The target is the rhodanese domain of a putative thiosulfate sulfurtransferase from Mycobacterium tuberculosis.

Target sequence: AINVKNLIDVRSPDEFSGKILAPAHLPQEQSQRPGHIPGAINVPWSRAANEDGTFKSDEELAKLYADAGLDNSKETIAYCRIGERSSHTWFVLRELLGHQNVKNYDGSWTEYGSLVGAPIE

Starting nanobody, numbered sequentially along the chain: EVQLVESGGGLVQPGGSLRLSCAASGFTDDDGDDSWVRQAPGKGLEWIGRIDDRGYTFYNPSLQSLVTISRDNSKNTLYLQMNSLRAEDTATYYCARFTREGGRAVFYWGQGTTVTVSS

Co-folded model of the target and the binder:
Amino acid sequence: AINVKNLIDVRSPDEFSGKILAPAHLPQEQSQRPGHIPGAINVPWSRAANEDGTFKSDEELAKLYADAGLDNSKETIAYCRIGERSSHTWFVLRELLGHQNVKNYDGSWTEYGSLVGAPIE
Amino acid sequence: EVQLVESGGGLVQPGGSLRLSCAASGFTDDDGDDSWVRQAPGKGLEWIGRIDDRGYTFYNPSLQSLVTISRDNSKNTLYLQMNSLRAEDTATYYCARFTREGGRAVFYWGQGTTVTVSS
């Protein structure tokens, strides 16, 4: 199942690895488990933006996701902690790069990391 | 003959507030997502946020304290409320609608409305 879809975790590397539970400016005492969904690749949402918040060029964006191993022939699911950062990536893939089969996991890590028995890495 | 028309732009003083509107017409069913995007003079596009077909909102983390997106389905109108405006918020603001037509993703953009934040 994991190899059928691209799964992009757009959180920070420290959230992805499980070192922190949330961005540094938010409480770290939340009860969700640390880590990421098995099979996810980590492409932090901010890498799609310039320092001033604008999107990078189409060429830079295409290279970013190709280098990360995203296979556009598969469905792509983007997630973060609560679905907001991943919506930025969703917009990039669907609107700017023209990928047709992209979904945002709205529940994201807050939902998934709280599921009893769900596998994590 | 679908259309998205933004309005409500203009000159506003720093610290002020402004509500932009995006009137949608000609769409038969709306199970897609609506977004706001802005472009400051001489700059690229910056994504502000979106509202999905269920009414849930998702924001650019860098802007989320400054903006609120809402929709009035009875008027087919998307709104962007902006508060505590600064000169760097000067931009043309666009709404965009993503929908499926025959299983194909289709993107529609409005013409934009210009907001100038200046004394």
């Amino acid at each position: 199942a994991i190899n059928v879809k691209n799964l992009i975790d757009v959180r920070s590397p420290d959230e992805f690895s499980g070192k922190i539970l949330a961005p540094a400016h938010l409480p770290q005492e939340q009860s969700q488990r640390p880590g990421h969904i098995p099979g996810a690749i980590n492409v932090p949402w901010s890498r799609a933006a310039n320092e001033d918040g604008t999107f990078k060029s189409d060429e830079e964006l295409a290279k970013l996701y190709a280098d990360a191993g995203l296979d556009n022939s598969k469905e792509t699911i983007a997630y973060c902690r609560i679905g907001e950062r991943s919506s930025h990536t969703w917009f990039v893939l669907r609107e700017l790069l023209g990928h047709q089969n992209v979904k945002n996991y709205d529940g994201s890590w807050t939902e998934y990391g709280s599921l009893v028995g769900a596998p994590i890495e | 003959e679908v259309q998205l028309v933004e309005s409500g732009g203009g000159l506003v003083q720093p610290g002020g507030s402004l509500r932009l509107s995006c009137a949608a017409s000609g769409f038969t069913d709306d199970d897609g997502d609506d977004s706001w995007v802005r472009q400051a003079p001489g700059k690229g596009l910056e994504w502000i946020g979106r509202i999905d077909d269920r009414g849930y909102t998702f924001y650019n983390p860098s802007l989320q304290s400054l903006v609120t997106i809402s929709r009035d389905n009875s008027k087919n109108t998307l709104y962007l409320q902006m508060n505590s405006l600064r000169a760097e918020d000067t931009a043309t603001y666009y709404c965009a609608r993503f929908t499926r037509e025959g299983g194909r993703a289709v993107f529609y953009w409005g013409q934009g409305t210009t907001v100038t934040v200046s004394s």

All structures and binding effects here are computed, not measured, and may be mistaken.

The binder's F107Q mutant looks, in prediction, like a probable step backward. In CDR3, F107 rests against target R94 and E95. Glutamine replaces that flat ring with a flexible polar group, which may fit less well, but the variant cannot be placed reliably on the target. The starting nanobody remains the parent sequence, on which further mutations are made.

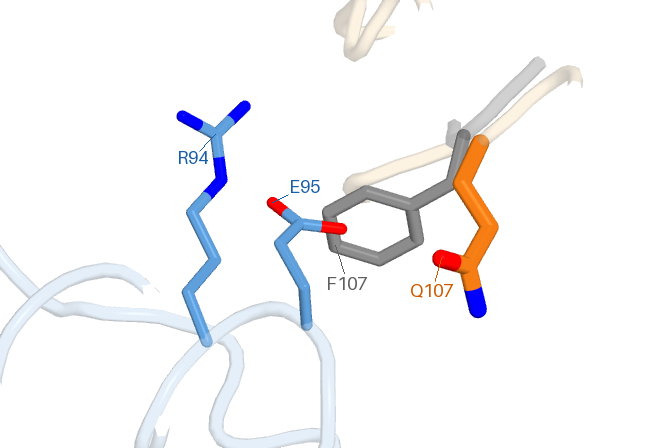
F107Q beside target R94 and E95, with the old side chain gray, the new one orange and target residues blue. Each close-up shows one of several predicted models, with close polar atoms joined by dashes; the discussion ignores those that don't recur across predictions.

The predicted affinity of the R50N/F107S variant, set against the parent sequence, comes out slightly behind. R50 in CDR2 hydrogen-bonds to target S87, lies against S87 and W90, and forms a salt bridge with target D106. Asparagine lacks its reach and charge, while serine removes the ring at binder position 107. The new binding mode is uncertain, and either mutation could be responsible.

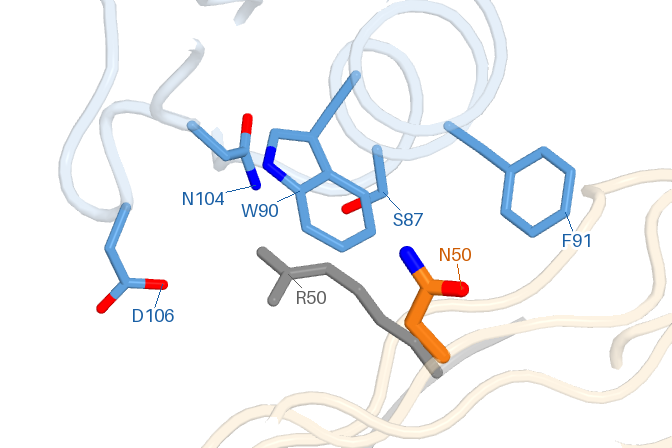
R50N among target S87, W90, F91, N104 and D106.

Change: R50L, T57L and Y59N, all in CDR2. Predicted effect on the binder's hold: looser. Leucine can supply neither the hydrogen bond nor the salt bridge of R50, whereas T57 and Y59 only graze target E84. That makes R50L the natural suspect, though it is not tested alone and there is no dependable model of the complex.

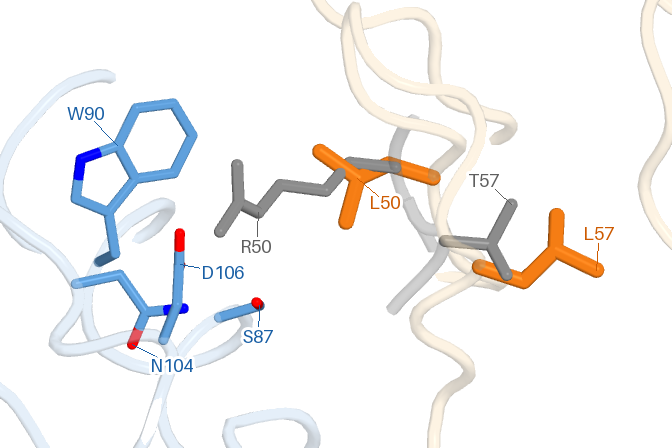
R50L and T57L with target S87, W90, N104 and D106.

Summary for D33R with S35H: a large predicted setback. In CDR1, D33 sits against target W90 and S35 against target F91. Both replacements are bigger, and one reverses a charge, so they may crowd these aromatic rings. Without a settled placement of the binder, that remains an inference.

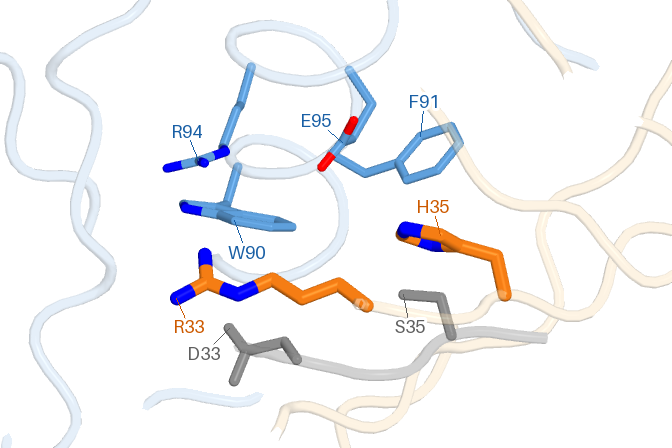
S35H and D33R near target W90, F91, R94 and E95.

R50E, F58L and F107K on the target: a severe impairment is expected. Glutamate puts a negative charge where R50 pairs with target D106, inviting repulsion. The binder also gives up two rings: F58 in CDR2, which covers target G83, E84 and D106, and F107 beside target R94 and E95. No trustworthy structure emerges, and the three effects cannot be separated.

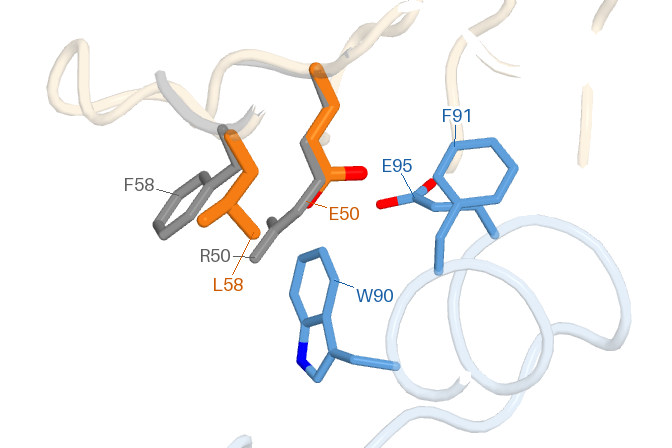
R50E and F58L with target W90, F91 and E95, the old binder overlaid on the new pose.

Variant F98H/V106R on the binder; predicted affinity about matched to the parent sequence. In CDR3, F98 touches target W90. Histidine keeps that contact, reaches target F91 and E95, and hydrogen-bonds to E95, while binder position 106 has no steady partner before or after. Losses elsewhere may cancel the gain: binder S35, L45 and F107 stop packing against target F91, F55 and R94, respectively. The pair is not kept.

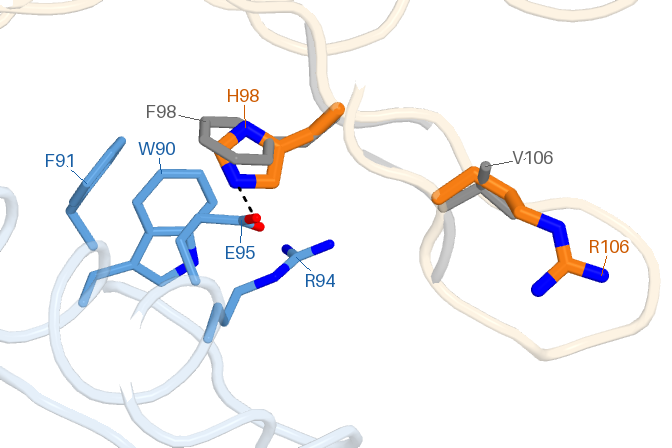
F98H and V106R near target W90, F91, R94 and E95.

Honestly, the A105R mutant looks like a wash in the prediction. This CDR3 residue trades a backbone hydrogen bond to target Q100 for one to target R94. The arginine also leans on R94, but brings two positive charges together. Binder Y59 gains a backbone hydrogen bond to target E84, while binder D33, P61 and F107 lose some packing. These shifts seem to balance, and the parent sequence stays.

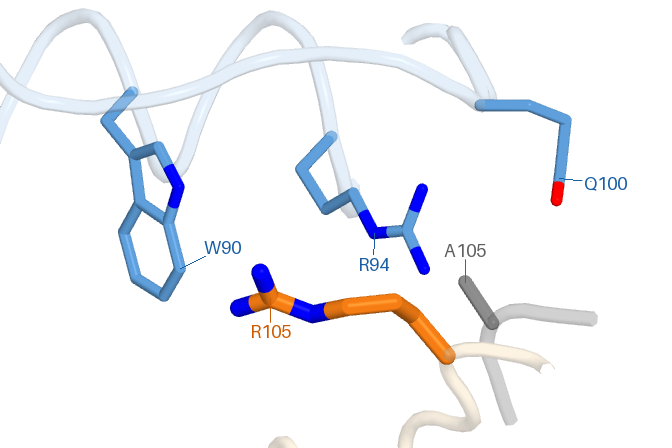
A105R with target W90, R94 and Q100.

The computed affinity of the A105P/F107R variant probably comes out behind the parent sequence. Proline restricts the CDR3 backbone and has no amide hydrogen, which could disturb the bond between A105 and target Q100. Arginine meanwhile replaces the ring lying on target R94 and E95. The complex is too uncertain to show which matters.

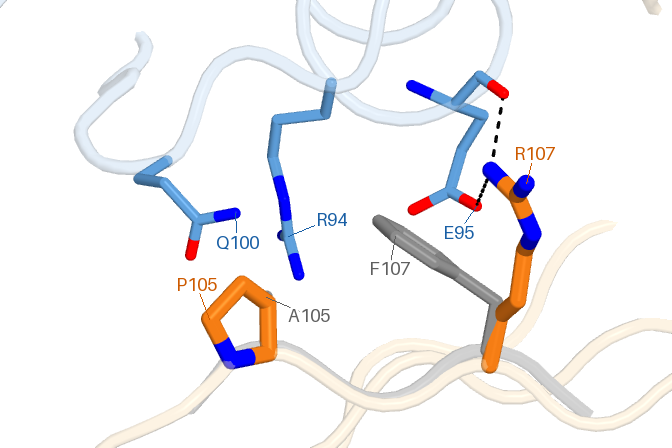
F107R and A105P near target R94, E95 and Q100.

Change: D52N. Modelled effect on the binder's hold: tighter. In CDR2, D52 sits close to target D106, acid against acid. Asparagine is nearly the same size but neutral, and its amide hydrogen-bonds to D106. Binder Y59 also gains a backbone hydrogen bond to target E84, although binder R54 loses its salt bridge with D106. Turning a likely repulsion into a hydrogen bond appears to be worth that price, and this variant becomes the parent sequence.

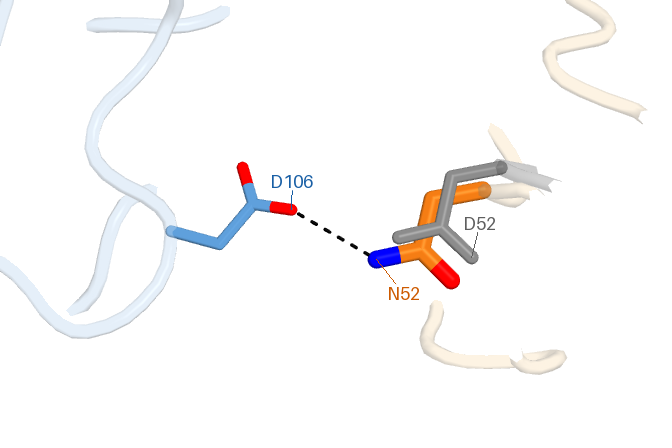
D52N beside target D106.

Summary for R50Q with F58L: a major predicted setback. Glutamine cannot reproduce the salt bridge from R50 to target D106, and leucine lacks the broad face that F58 lays over target G83, E84 and D106. The binder finds no well-defined position. Both variants that replace R50 and F58 together fare very poorly, suggesting that at least one is an anchor.

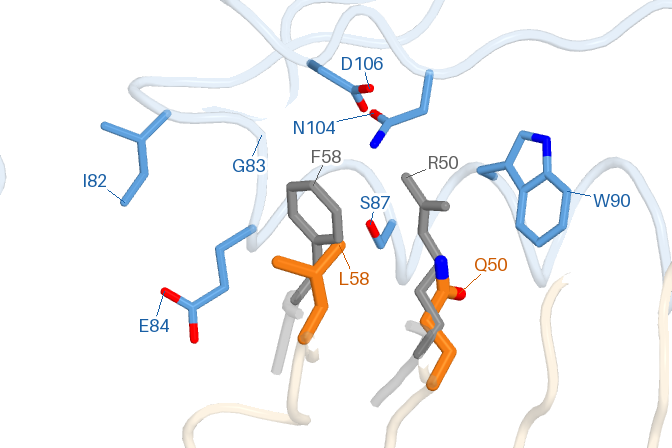
F58L and R50Q with target residues including G83, E84, S87, W90 and D106.

R104S and F107H on the target: a predicted wash. CDR3 position 104 only brushes target Q100 with either side chain. In the current parent sequence, F107 contacts target W90, F91, R94 and E95; histidine keeps only E95, but adds a hydrogen bond to it. Extra packing by binder F98 and A105 may make up the difference. Neither mutation is carried forward.

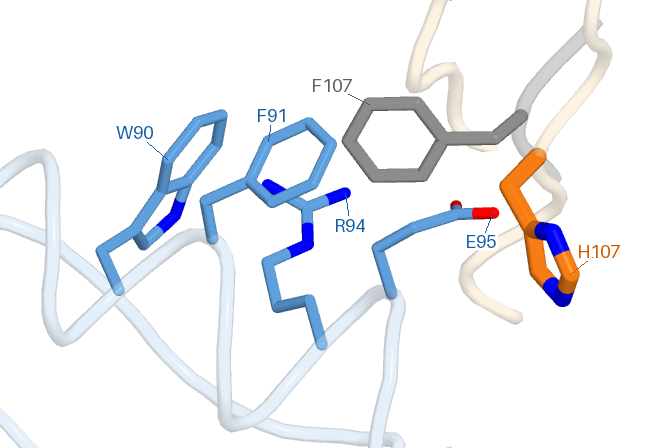
F107H with target W90, F91, R94 and E95.

Variant V106W on the binder; predicted affinity decreased relative to the parent sequence. This CDR3 valine lightly touches target R94, and the much larger tryptophan finds no lasting contact. The cost seems indirect: binder F107 leaves target W90 and F91, binder Y59 loses its bond to target E84, and binder R100 comes close to the similarly charged target R94.

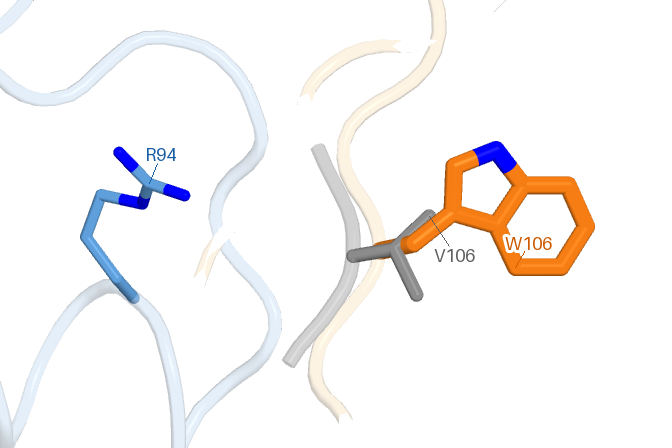
V106W near target R94.

The F58R/R100Y mutant looks like a long step backward in predicted binding. Arginine might seem a good partner for target E84 and D106, but it removes the F58 ring that rests on them. Binder R100, in CDR3, only skims target Q100 and N101. Losing the ring is thus the likelier cause, though the mutations come together and the resulting arrangement is unreliable.

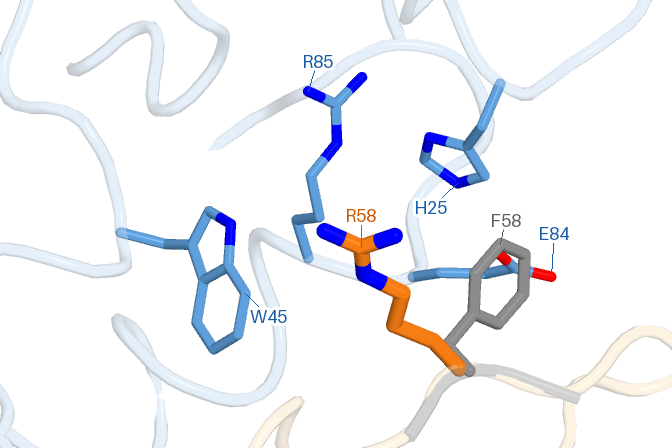
F58R with target H25, W45, E84 and R85, the old binder overlaid on the new pose.

The predicted affinity of the D33W/Y59K/R100N variant comes out far behind the parent sequence. Tryptophan adds considerable bulk where D33 meets target W90. Y59 bonds to target E84 through the backbone, which lysine could in principle preserve, and binder R100 is peripheral. Crowding in CDR1 would fit the D33R/S35H result too, but no convincing complex is available to confirm it.

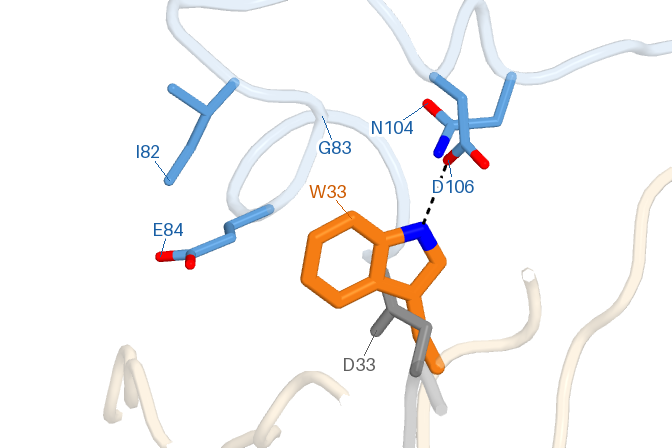
D33W with target I82, G83, E84, N104 and D106, the old binder overlaid on the new pose.

Change: F107R alone. Expected effect on the binder's hold: neither tighter nor looser. Arginine gives up the ring's contacts with target W90, F91 and R94 and concentrates on target E95, with packing, a salt bridge and a hydrogen bond to its backbone. Binder F98 spreads onto target F91 and E95, and binder T99 gains a backbone hydrogen bond to target R94. The exchange appears even, and the parent sequence is unchanged.

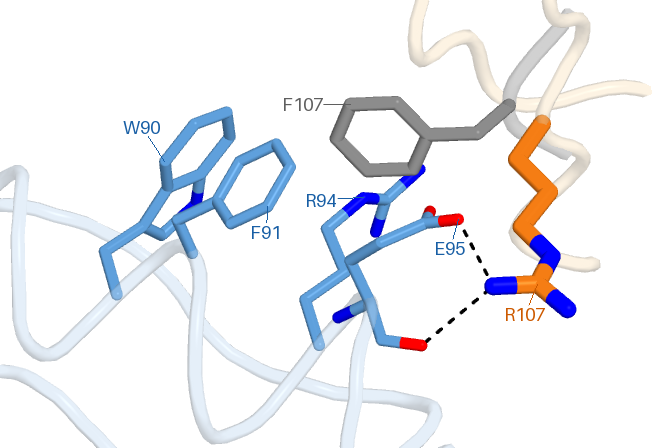
F107R with target W90, F91, R94 and E95.

Summary for F98H, V106M and F107R: a large predicted improvement. Where F98 touches target W90 and R94, H98 lies against W90, F91 and E95 and hydrogen-bonds to E95. M106 turns a glancing contact with target R94 into a backbone hydrogen bond. R107 swaps the ring's wider contacts for packing against target E95 and a bond to its backbone.

The rest of CDR3 engages too: T99 bonds to target R94, R100 bonds to the backbone of target Q100, and A105 settles against that glutamine, although binder W109 loses its packing with target E95. Earlier variants containing F98H or F107R bring no predicted gain, so the mutations may cooperate, but none can be credited alone. All three enter the parent sequence.

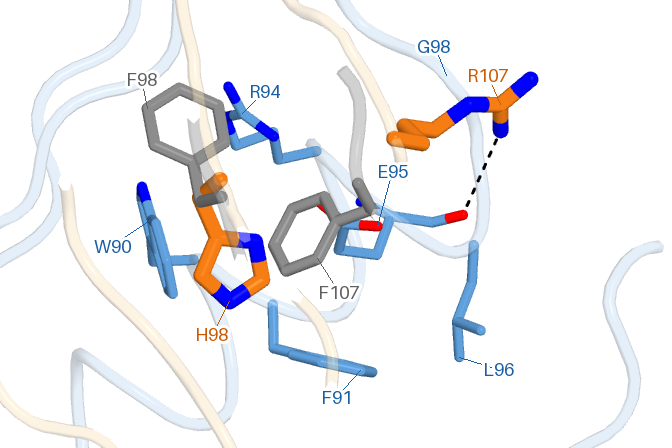
F107R and F98H with target W90, F91, R94, E95, L96 and G98.

T99V and R100D on the target: a wash is predicted. Valine keeps the hydrogen bond from CDR3 position 99 to target R94, as suits a backbone contact. Aspartate exchanges the bond between binder R100 and the backbone of target Q100 for a salt bridge with R94, and binder P61 gains contact with target R85. One polar interaction apparently substitutes for another, and the pair is not adopted.

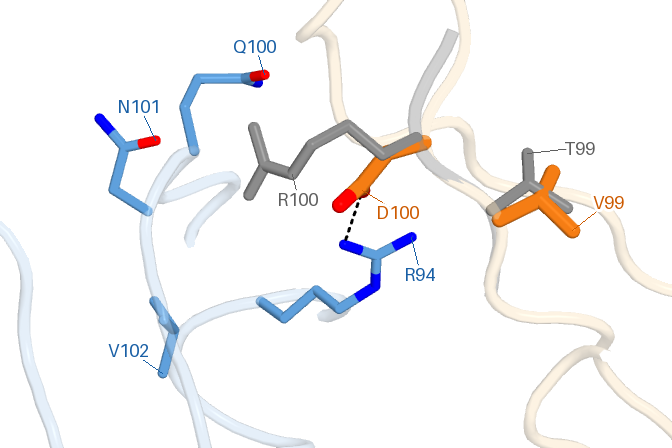
R100D and T99V near target R94, Q100, N101 and V102.

Variant Y56R/T99V on the binder; predicted affinity slightly increased relative to the parent sequence. In CDR2, Y56 has no stable target contact, whereas the long arginine hydrogen-bonds to the backbone of target I82 and D106. V99 retains the backbone bond to target R94, and binder L45 loses its packing against target F55. The new bonds make Y56R a plausible source of the gain, though it is not isolated. Both mutations are kept.

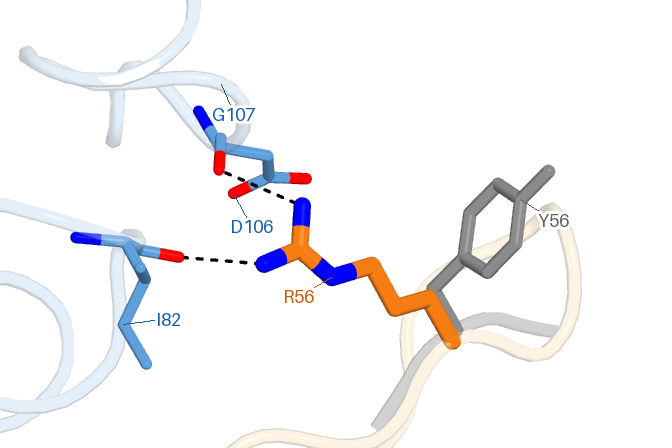
Y56R with target I82, D106 and G107.

The best design overall carries D52N, Y56R, F98H, T99V, V106M and F107R. Its interface is modelled with confidence, and it is predicted to bind far better than the starting nanobody.

Final sequence: EVQLVESGGGLVQPGGSLRLSCAASGFTDDDGDDSWVRQAPGKGLEWIGRINDRGRTFYNPSLQSLVTISRDNSKNTLYLQMNSLRAEDTATYYCARHVREGGRAMRYWGQGTTVTVSS

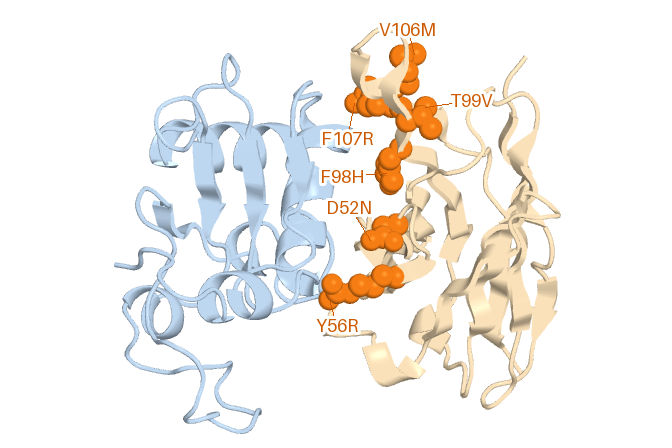
The whole final complex, with the target pale blue, the binder pale orange and side chains that differ from the start as orange spheres.

The predictions favor a binder that covers the target's aromatic helix surface and makes polar contacts on either side. Framework residues V37, W47 and W109 pack around target F91, and binder L45 pairs backbone to backbone with target F55, although no variant tests these positions.

Near target D106, they favor hydrogen-bond donors in CDR2: arginine at 50, neutral asparagine in place of an acid at 52, and perhaps arginine at 56, alongside the aromatic ring at 58. Near target R94 and E95, they favor H98, M106 and R107 as a set, with CDR3 held largely by hydrogen bonds involving backbone atoms.

The predictions argue against an acid facing target D106, tryptophan at binder position 106 and probably glutamine at 107. On evidence from combined mutations only, they also discourage enlarging binder positions 33 and 35 or replacing R50 and F58 together.